The target is a bacterial nucleotidyltransferase.

Target sequence: MILPKREDVYHKIQLYRLLTAVLDSKLVSKSAFFKGGTAASMLGYLDRFSLDLDFDLKKGIALKKIDTELKKIFNKLDMRIDKKSSKTLYYVLKYESKPGLRNAIKLSFIPLEFKGNDYKPHYLPEIDRYANCQTVETMFGNKLVALTDRYKKTKTIAGRDLYDIHHFFTQGYKYNAKIISERTKKSVGSYLKELIDFIKDKVTEKTINEDLSYLLPPEKFNKIRKTLKNETLIFLNDEIQRII

Starting nanobody, numbered sequentially: QVQLQESGGGLVQAGGSLTLSCAVSGLIFDRYRYGWFRQAPGKEREFVAAISRTGGSTYYTDSVKGRFTISRDNAKNTVFLQMNSLKPEDTAVYYCAAMDAASDRPPYDDLGYIYWGQGTQVTVSS

Predicted structure:
Amino acid sequence: MILPKREDVYHKIQLYRLLTAVLDSKLVSKSAFFKGGTAASMLGYLDRFSLDLDFDLKKGIALKKIDTELKKIFNKLDMRIDKKSSKTLYYVLKYESKPGLRNAIKLSFIPLEFKGNDYKPHYLPEIDRYANCQTVETMFGNKLVALTDRYKKTKTIAGRDLYDIHHFFTQGYKYNAKIISERTKKSVGSYLKELIDFIKDKVTEKTINEDLSYLLPPEKFNKIRKTLKNETLIFLNDEIQRII
Amino acid sequence: QVQLQESGGGLVQAGGSLTLSCAVSGLIFDRYRYGWFRQAPGKEREFVAAISRTGGSTYYTDSVKGRFTISRDNAKNTVFLQMNSLKPEDTAVYYCAAMDAASDRPPYDDLGYIYWGQGTQVTVSS
């Protein structure tokens, strides 16, 4: 996974220690699917830094058993729970770090809500482990929805969502149309028109700069930050024409 | 050691103004977003305002929009909350907090803030 700055290497080490321990737990690894920006970046589908570990949690899992196992893992890794959700498997973990540097990992297991997600096993060469992950088509479909869904829920825009959409198009990946229709209750064509209007109206260079300046190496960030919006709109317009 | 030290709280008449300061030490100041939260007696802590790493984006809870202004001074490693037109319902302990600028948490989500100050009391009398 690409590092924006040399100082980020220690966070990456801690992130990989945690991920390895989670995957080595038969109880936890059989209960969940790896997903999100870290999964996509480790699999080579994205070319940016990612700070957190995200999983889809299978239905019917005993949350207390998973929580007990995770607490054993955290203790073994010398990671302290700084914050925890009372209702879900969500943790903010602190690790020993130099003062003022990154010292926290978010670990979240999100209960499966959608039937349209597809999963398969993938090899993670950086840690020499296999994980059951969202397929790239599912990651792409979920990211297409995430940009507007985040705004609806939080009134915020994450520049990384726009970057990831642009990158997935640039690499020629196909998206999982089932997850788009399921999440939006719209046809893909109707949703992509909404997404275009949203990007035109709500996404600014300021929004892009706030998020991406710390996820990309400086040279890459400076190269893409001015063209990202317009190029993404071109991809979306071409996609609408391709599907009718 | 990381410290967020709030100051500028006190007693003020309704309609009055206060400026809160948050002096930040032990952090790379420009790596963080900052927020103000408040907690009234017997209530849960609530989001007040947040400011992005560069100061380019600000966020406010609806009850303070147009009355409160968050700012940051990168040369002084200080975050400010200018509070105007104060109301008795603004009475609370006010906390400064820091969130990693690379976090994907919304600015109002206290779960994303990893460093917190000790708080400063603001009391607005009628």

All structures and outcomes here are computed, not measured in experiments.

## R105Y

Binder R105, in CDR3, hydrogen-bonds to and rests against target Y90, near the like-charged target K106. Is the R105Y variant predicted to be a better binder than the starting design, the first incumbent?

No, it is a poorer one. No reliable binding arrangement emerges, so the reason is uncertain, but a rigid ring may fit less well than arginine's flexible chain.

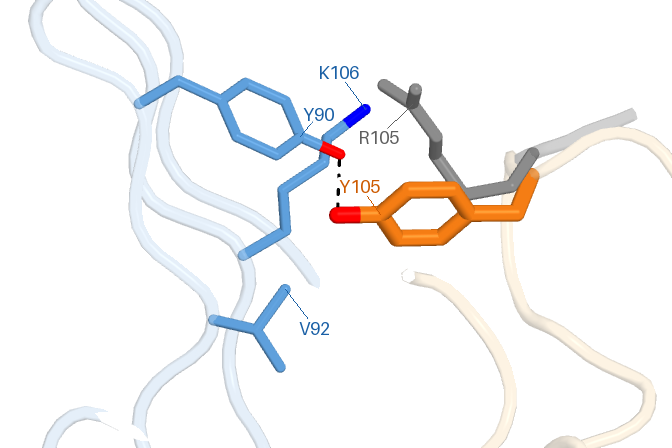
R105Y near target Y90, V92 and K106, with the old side chain gray, the new one orange and target residues blue. Dashes in these pictures mark polar contacts in a single prediction; the text follows the consensus of the predictions, so the two can differ.

## R31I

Binder R31, in CDR1, forms salt bridges with target E7 and D8 but lies near the positive target R102. Does R31I outperform the incumbent in predicted binding?

No, it underperforms. The complex cannot be modelled with confidence. A purely hydrophobic side chain probably suits this charged patch poorly.

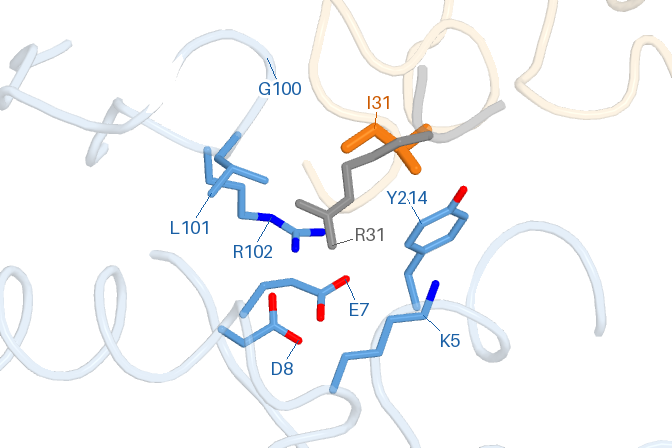
R31I near target K5, E7, D8 and R102.

## R31N

R31N replaces the same salt-bridging arginine with a neutral amide. Is it true that this variant and the incumbent are predicted to bind about equally?

It is false: the variant binds better in the model and becomes the incumbent. N31 gives up the salt bridges but hydrogen-bonds to target K5 and lies against target Y214. Binder D100 and A102 gain packing on target L51 and Y214 respectively, though some hydrogen bonds elsewhere disappear. Staying polar while shedding the repulsion from target R102 may explain the gain.

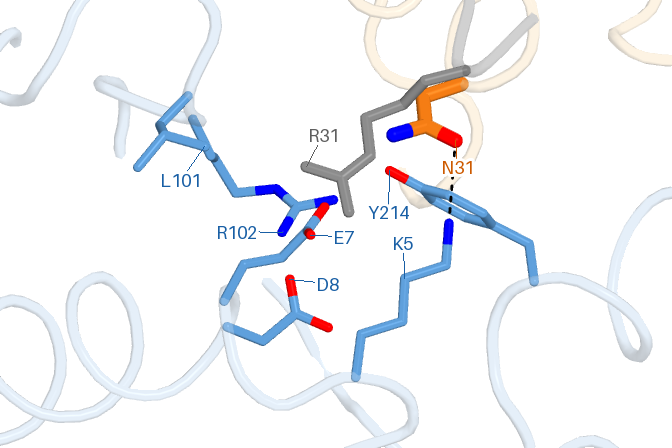
R31N near target K5, R102 and Y214.

## A101K

Binder A101, in CDR3, sits against target Y214. Is predicted binding preserved, improved or reduced following A101K?

It is greatly reduced, and no dependable complex emerges. A long, charged side chain probably cannot fit where a methyl group meets the ring.

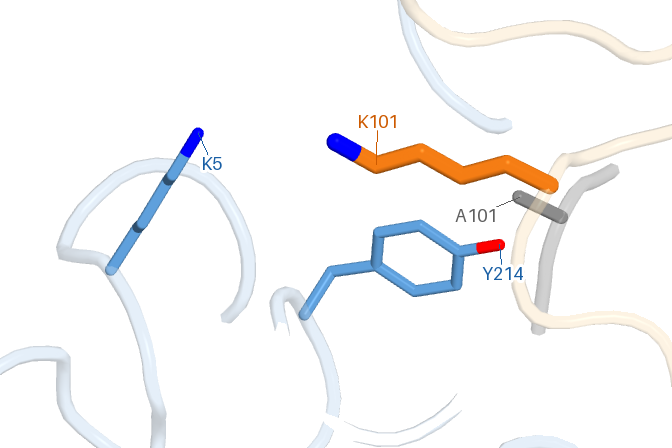
A101K near target K5 and Y214.

## A101V

A101V puts a branched hydrophobic group in place of that methyl on target Y214. Is this version expected to be a better binder than the incumbent?

No, it is poorer. V101 still touches Y214, and binder D30 regains a backbone hydrogen bond to it, but binder A102 loses its contact with that residue. The added bulk may push the loop away.

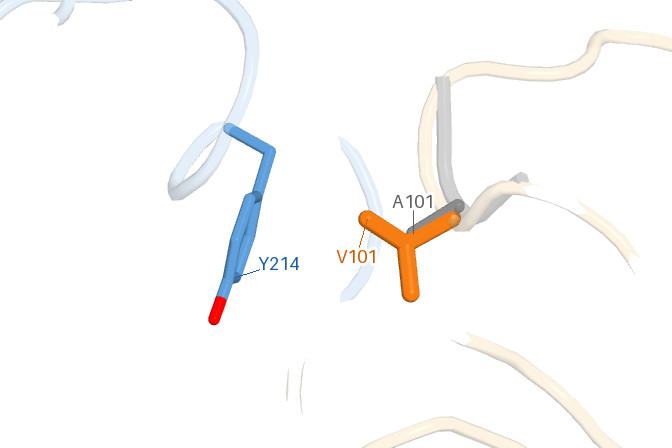
A101V beside target Y214.

## G56S

Binder G56, in CDR2, only grazes target K206 and E210. Does G56S outperform the incumbent in the prediction?

Yes, it does, and it is carried forward. S56 leans on K206 and hydrogen-bonds to E210, while binder R53 and Y108 gain hydrogen bonds to the backbone of target E210 and K153 respectively. The small hydroxyl probably strengthens CDR2's polar grip around the glutamate.

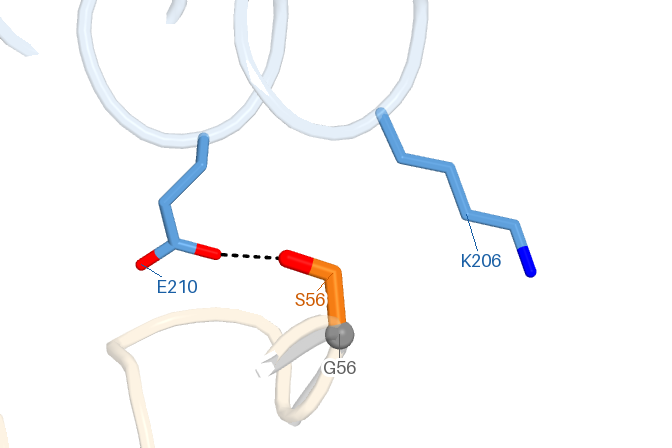
G56S beside target K206 and E210.

## A101D

A101D brings a negative charge to the alanine's contact with target Y214. True or false: the variant and the incumbent have about equal predicted binding?

False; the variant is far worse and yields no trustworthy complex. A carboxylate is probably both too large and too costly to bury against the ring.

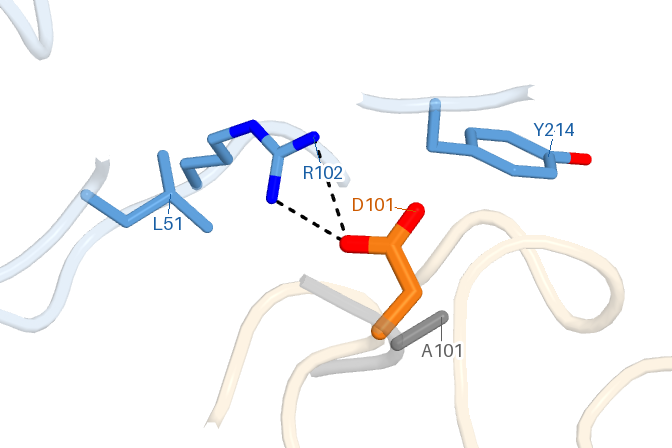
A101D near target L51, R102 and Y214.

## L111Y and Y115N

In CDR3, binder L111 rests on target K83 and Y90, and binder Y115 hydrogen-bonds to target N103. Is modelled binding preserved, improved or reduced following L111Y with Y115N?

It is improved, and both mutations stay. Y111 keeps the leucine's partners and also reaches target K84, while N115 has no lasting contact. Binder I114 gains packing on target K94, and binder Y108 loses its hydrogen bond. The broad ring may cover the lysine side chains better, but neither mutation can be credited alone.

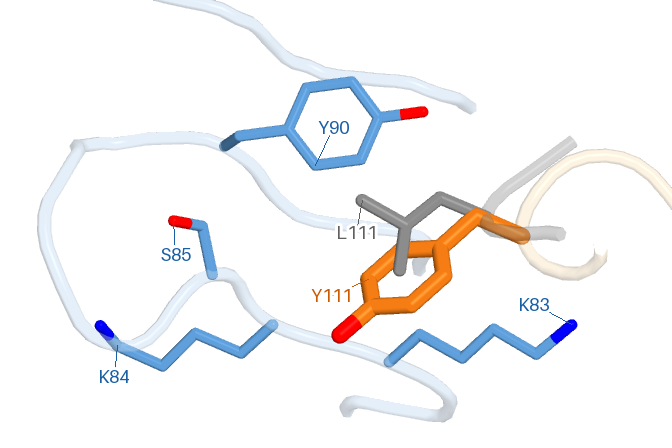
L111Y near target K83, K84 and Y90.

## Y108D

Binder Y108, in CDR3, now only brushes target K153 and T154. Is the Y108D version a better predicted binder than the incumbent?

No, they are on par, and the incumbent stays. D108 makes no persistent contact, suggesting that this side chain contributes little.

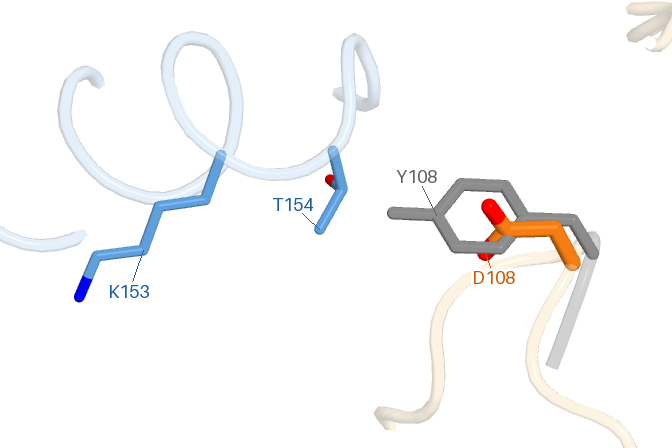
Y108D near target K153 and T154.

## D104G and Y111R

Binder D104, in CDR3, forms a salt bridge with target K106 close to the acidic target D52 and D54. Binder Y111 lies on target K83, K84 and Y90. Is D104G with Y111R predicted to outperform the incumbent?

No, it underperforms badly, with no credible complex. Glycine may loosen the loop and arginine may repel the lysines, but their effects cannot be separated.

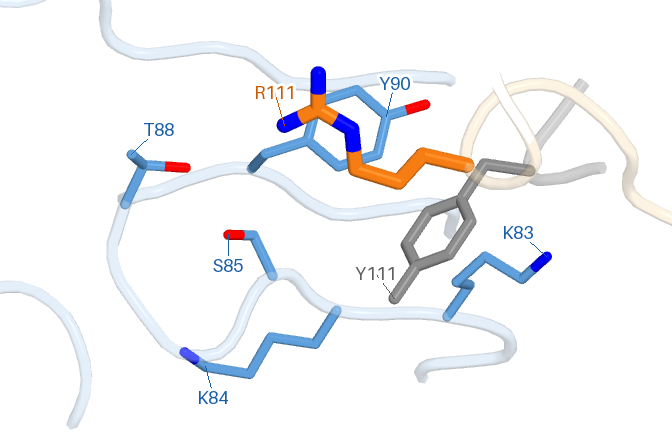
Y111R near target K83, K84 and Y90.

## T54S

Binder T54, in CDR2, presses against target E210 and hydrogen-bonds to it through both backbone and side chain. Would it be true to say that T54S leaves predicted binding about equal?

No, the variant is far worse. S54 keeps the side-chain bond but loses the packing and backbone bond, and binder R53 loses its bond to the E210 backbone. Contacts gained in CDR3 do not compensate. Threonine's methyl group probably helps seat CDR2 on the glutamate.

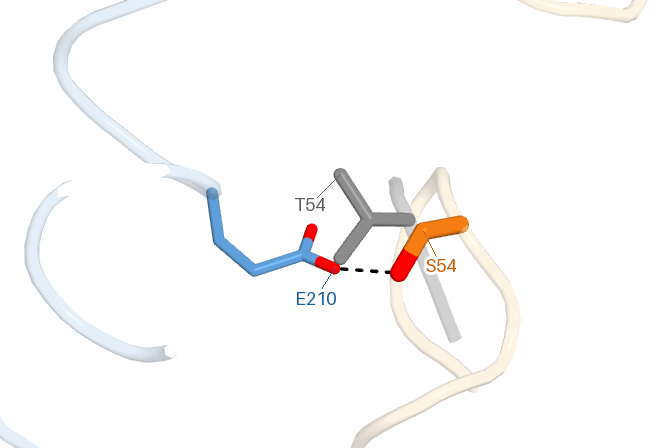
T54S beside target E210.

## D104R

D104R reverses the charge of the binder aspartate that pairs with target K106 near target D52 and D54. Is computed binding preserved, improved or reduced?

It is sharply reduced, and the model finds no convincing arrangement. Despite the acidic neighbours, arginine may be too bulky here, or be repelled by target K106, R150 and R160.

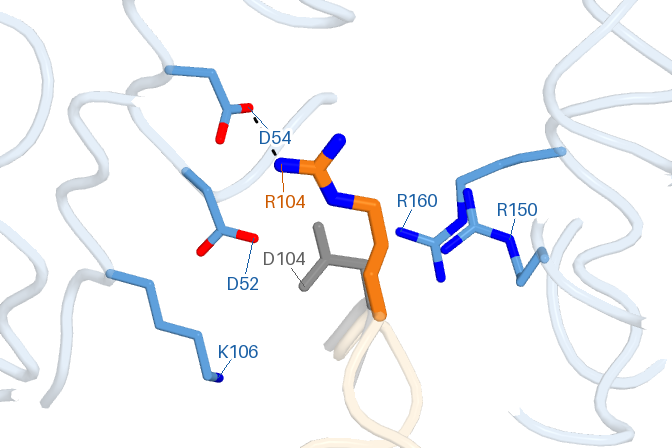
D104R near target D52, D54, K106, R150 and R160.

## G112A

Binder G112, in CDR3, has no stable contact with the target. Is the G112A version predicted to be a better binder than the incumbent?

Yes, it is, and it takes over. A112 has no stable contact either. Binder D104 loses its salt bridge to target K106, binder R105 loses its repulsion from that lysine, and binder I114 leaves target K94. These contacts do not clearly explain the gain; alanine may stiffen the loop.

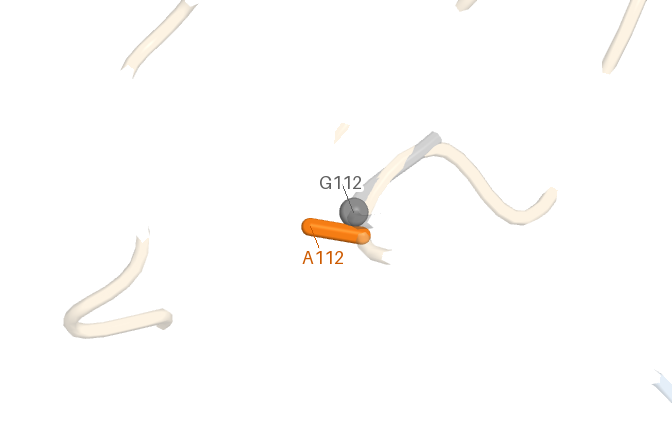
G112A, with no target residue close enough to draw.

## A101V with A112 in place

Binder A101 still rests on target Y214. Does A101V outperform the updated incumbent in predicted binding?

No, it underperforms again. V101 keeps the contact, and binder D30, N31 and Y111 gain hydrogen bonds. However, binder A102 again leaves Y214, and binder R53 loses its bond to the target E210 backbone, consistent with crowding.

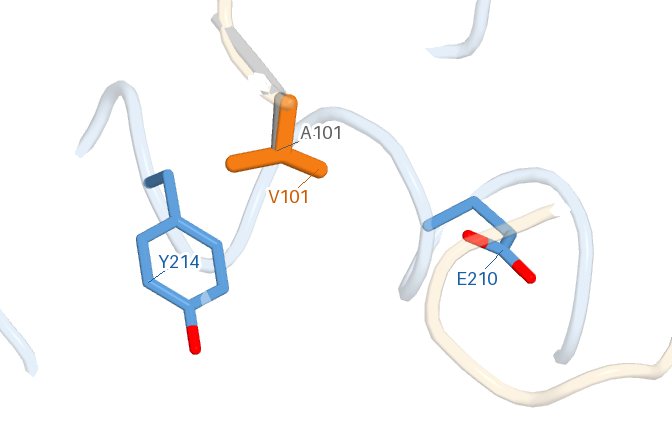
A101V near target E210 and Y214.

## A101Y

A101Y swaps the methyl touching target Y214 for an aromatic ring. Is the claim of roughly equal predicted binding true or false?

It is false; the variant is much worse. Y101 meets Y214 and hydrogen bonds appear elsewhere, but binder N31 loses its packing on Y214, D100 its packing on target L51, and R53 its bond to the target E210 backbone. The ring probably disturbs its neighbours' fit.

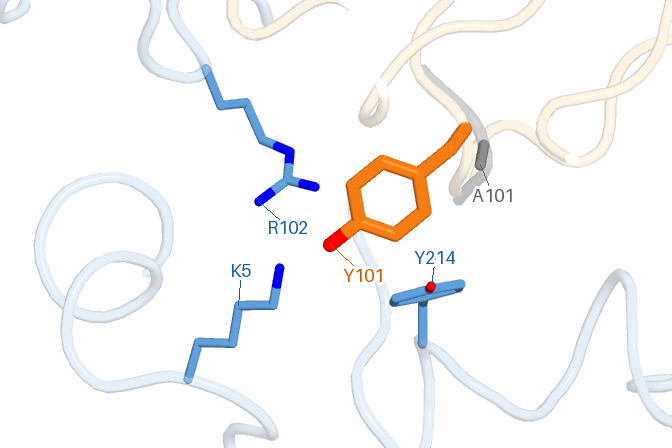
A101Y near target K5, R102 and Y214.

## D109H and Y111L

Binder D109, in CDR3, just skims target Y90, while binder Y111 lies on target K83 and Y90. Is predicted binding preserved, improved or reduced following D109H with Y111L?

It is greatly reduced. H109 settles against Y90, L111 keeps the tyrosine's partners, and binder I114 returns to target K94. The contacts do not explain the drop, and either mutation could be responsible.

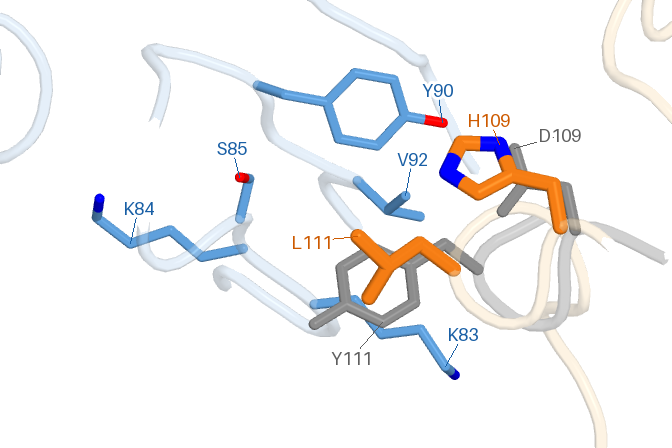
D109H and Y111L near target K83, K84 and Y90.

## What does this target want from a binder?

The best design carries R31N, G56S, L111Y, G112A and Y115N. Its interface is modelled confidently, and its predicted binding is far better than the starting design's.

Final sequence: QVQLQESGGGLVQAGGSLTLSCAVSGLIFDNYRYGWFRQAPGKEREFVAAISRTGSSTYYTDSVKGRFTISRDNAKNTVFLQMNSLKPEDTAVYYCAAMDAASDRPPYDDYAYINWGQGTQVTVSS

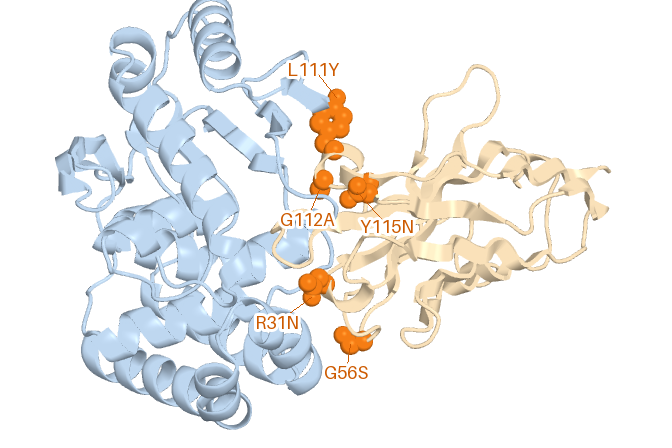
The final complex, with the target pale blue, the binder pale orange and the mutated side chains as orange spheres.

The predictions favor a polar CDR2 around target E210, with binder S52, R53, T54 and S56 supplying hydrogen bonds. Threonine is strongly preferred to serine at 54. Around target Y214, they favor a neutral, polar asparagine at binder position 31 and small alanine at 101, which leaves room for binder A102 to pack.

Elsewhere in the binder's CDR3, they favor keeping D104 and R105, with alanine rather than glycine at 112. Tyrosine at 111 covers target K83 and Y90, though it is only ever changed alongside another mutation. Position 108 tolerates aspartate.

The modelled results argue against bulk or charge at binder position 101, isoleucine at 31, arginine at 104 and tyrosine at 105. They also caution that an added hydrogen bond is no guarantee of improvement when neighbouring residues lose their fit.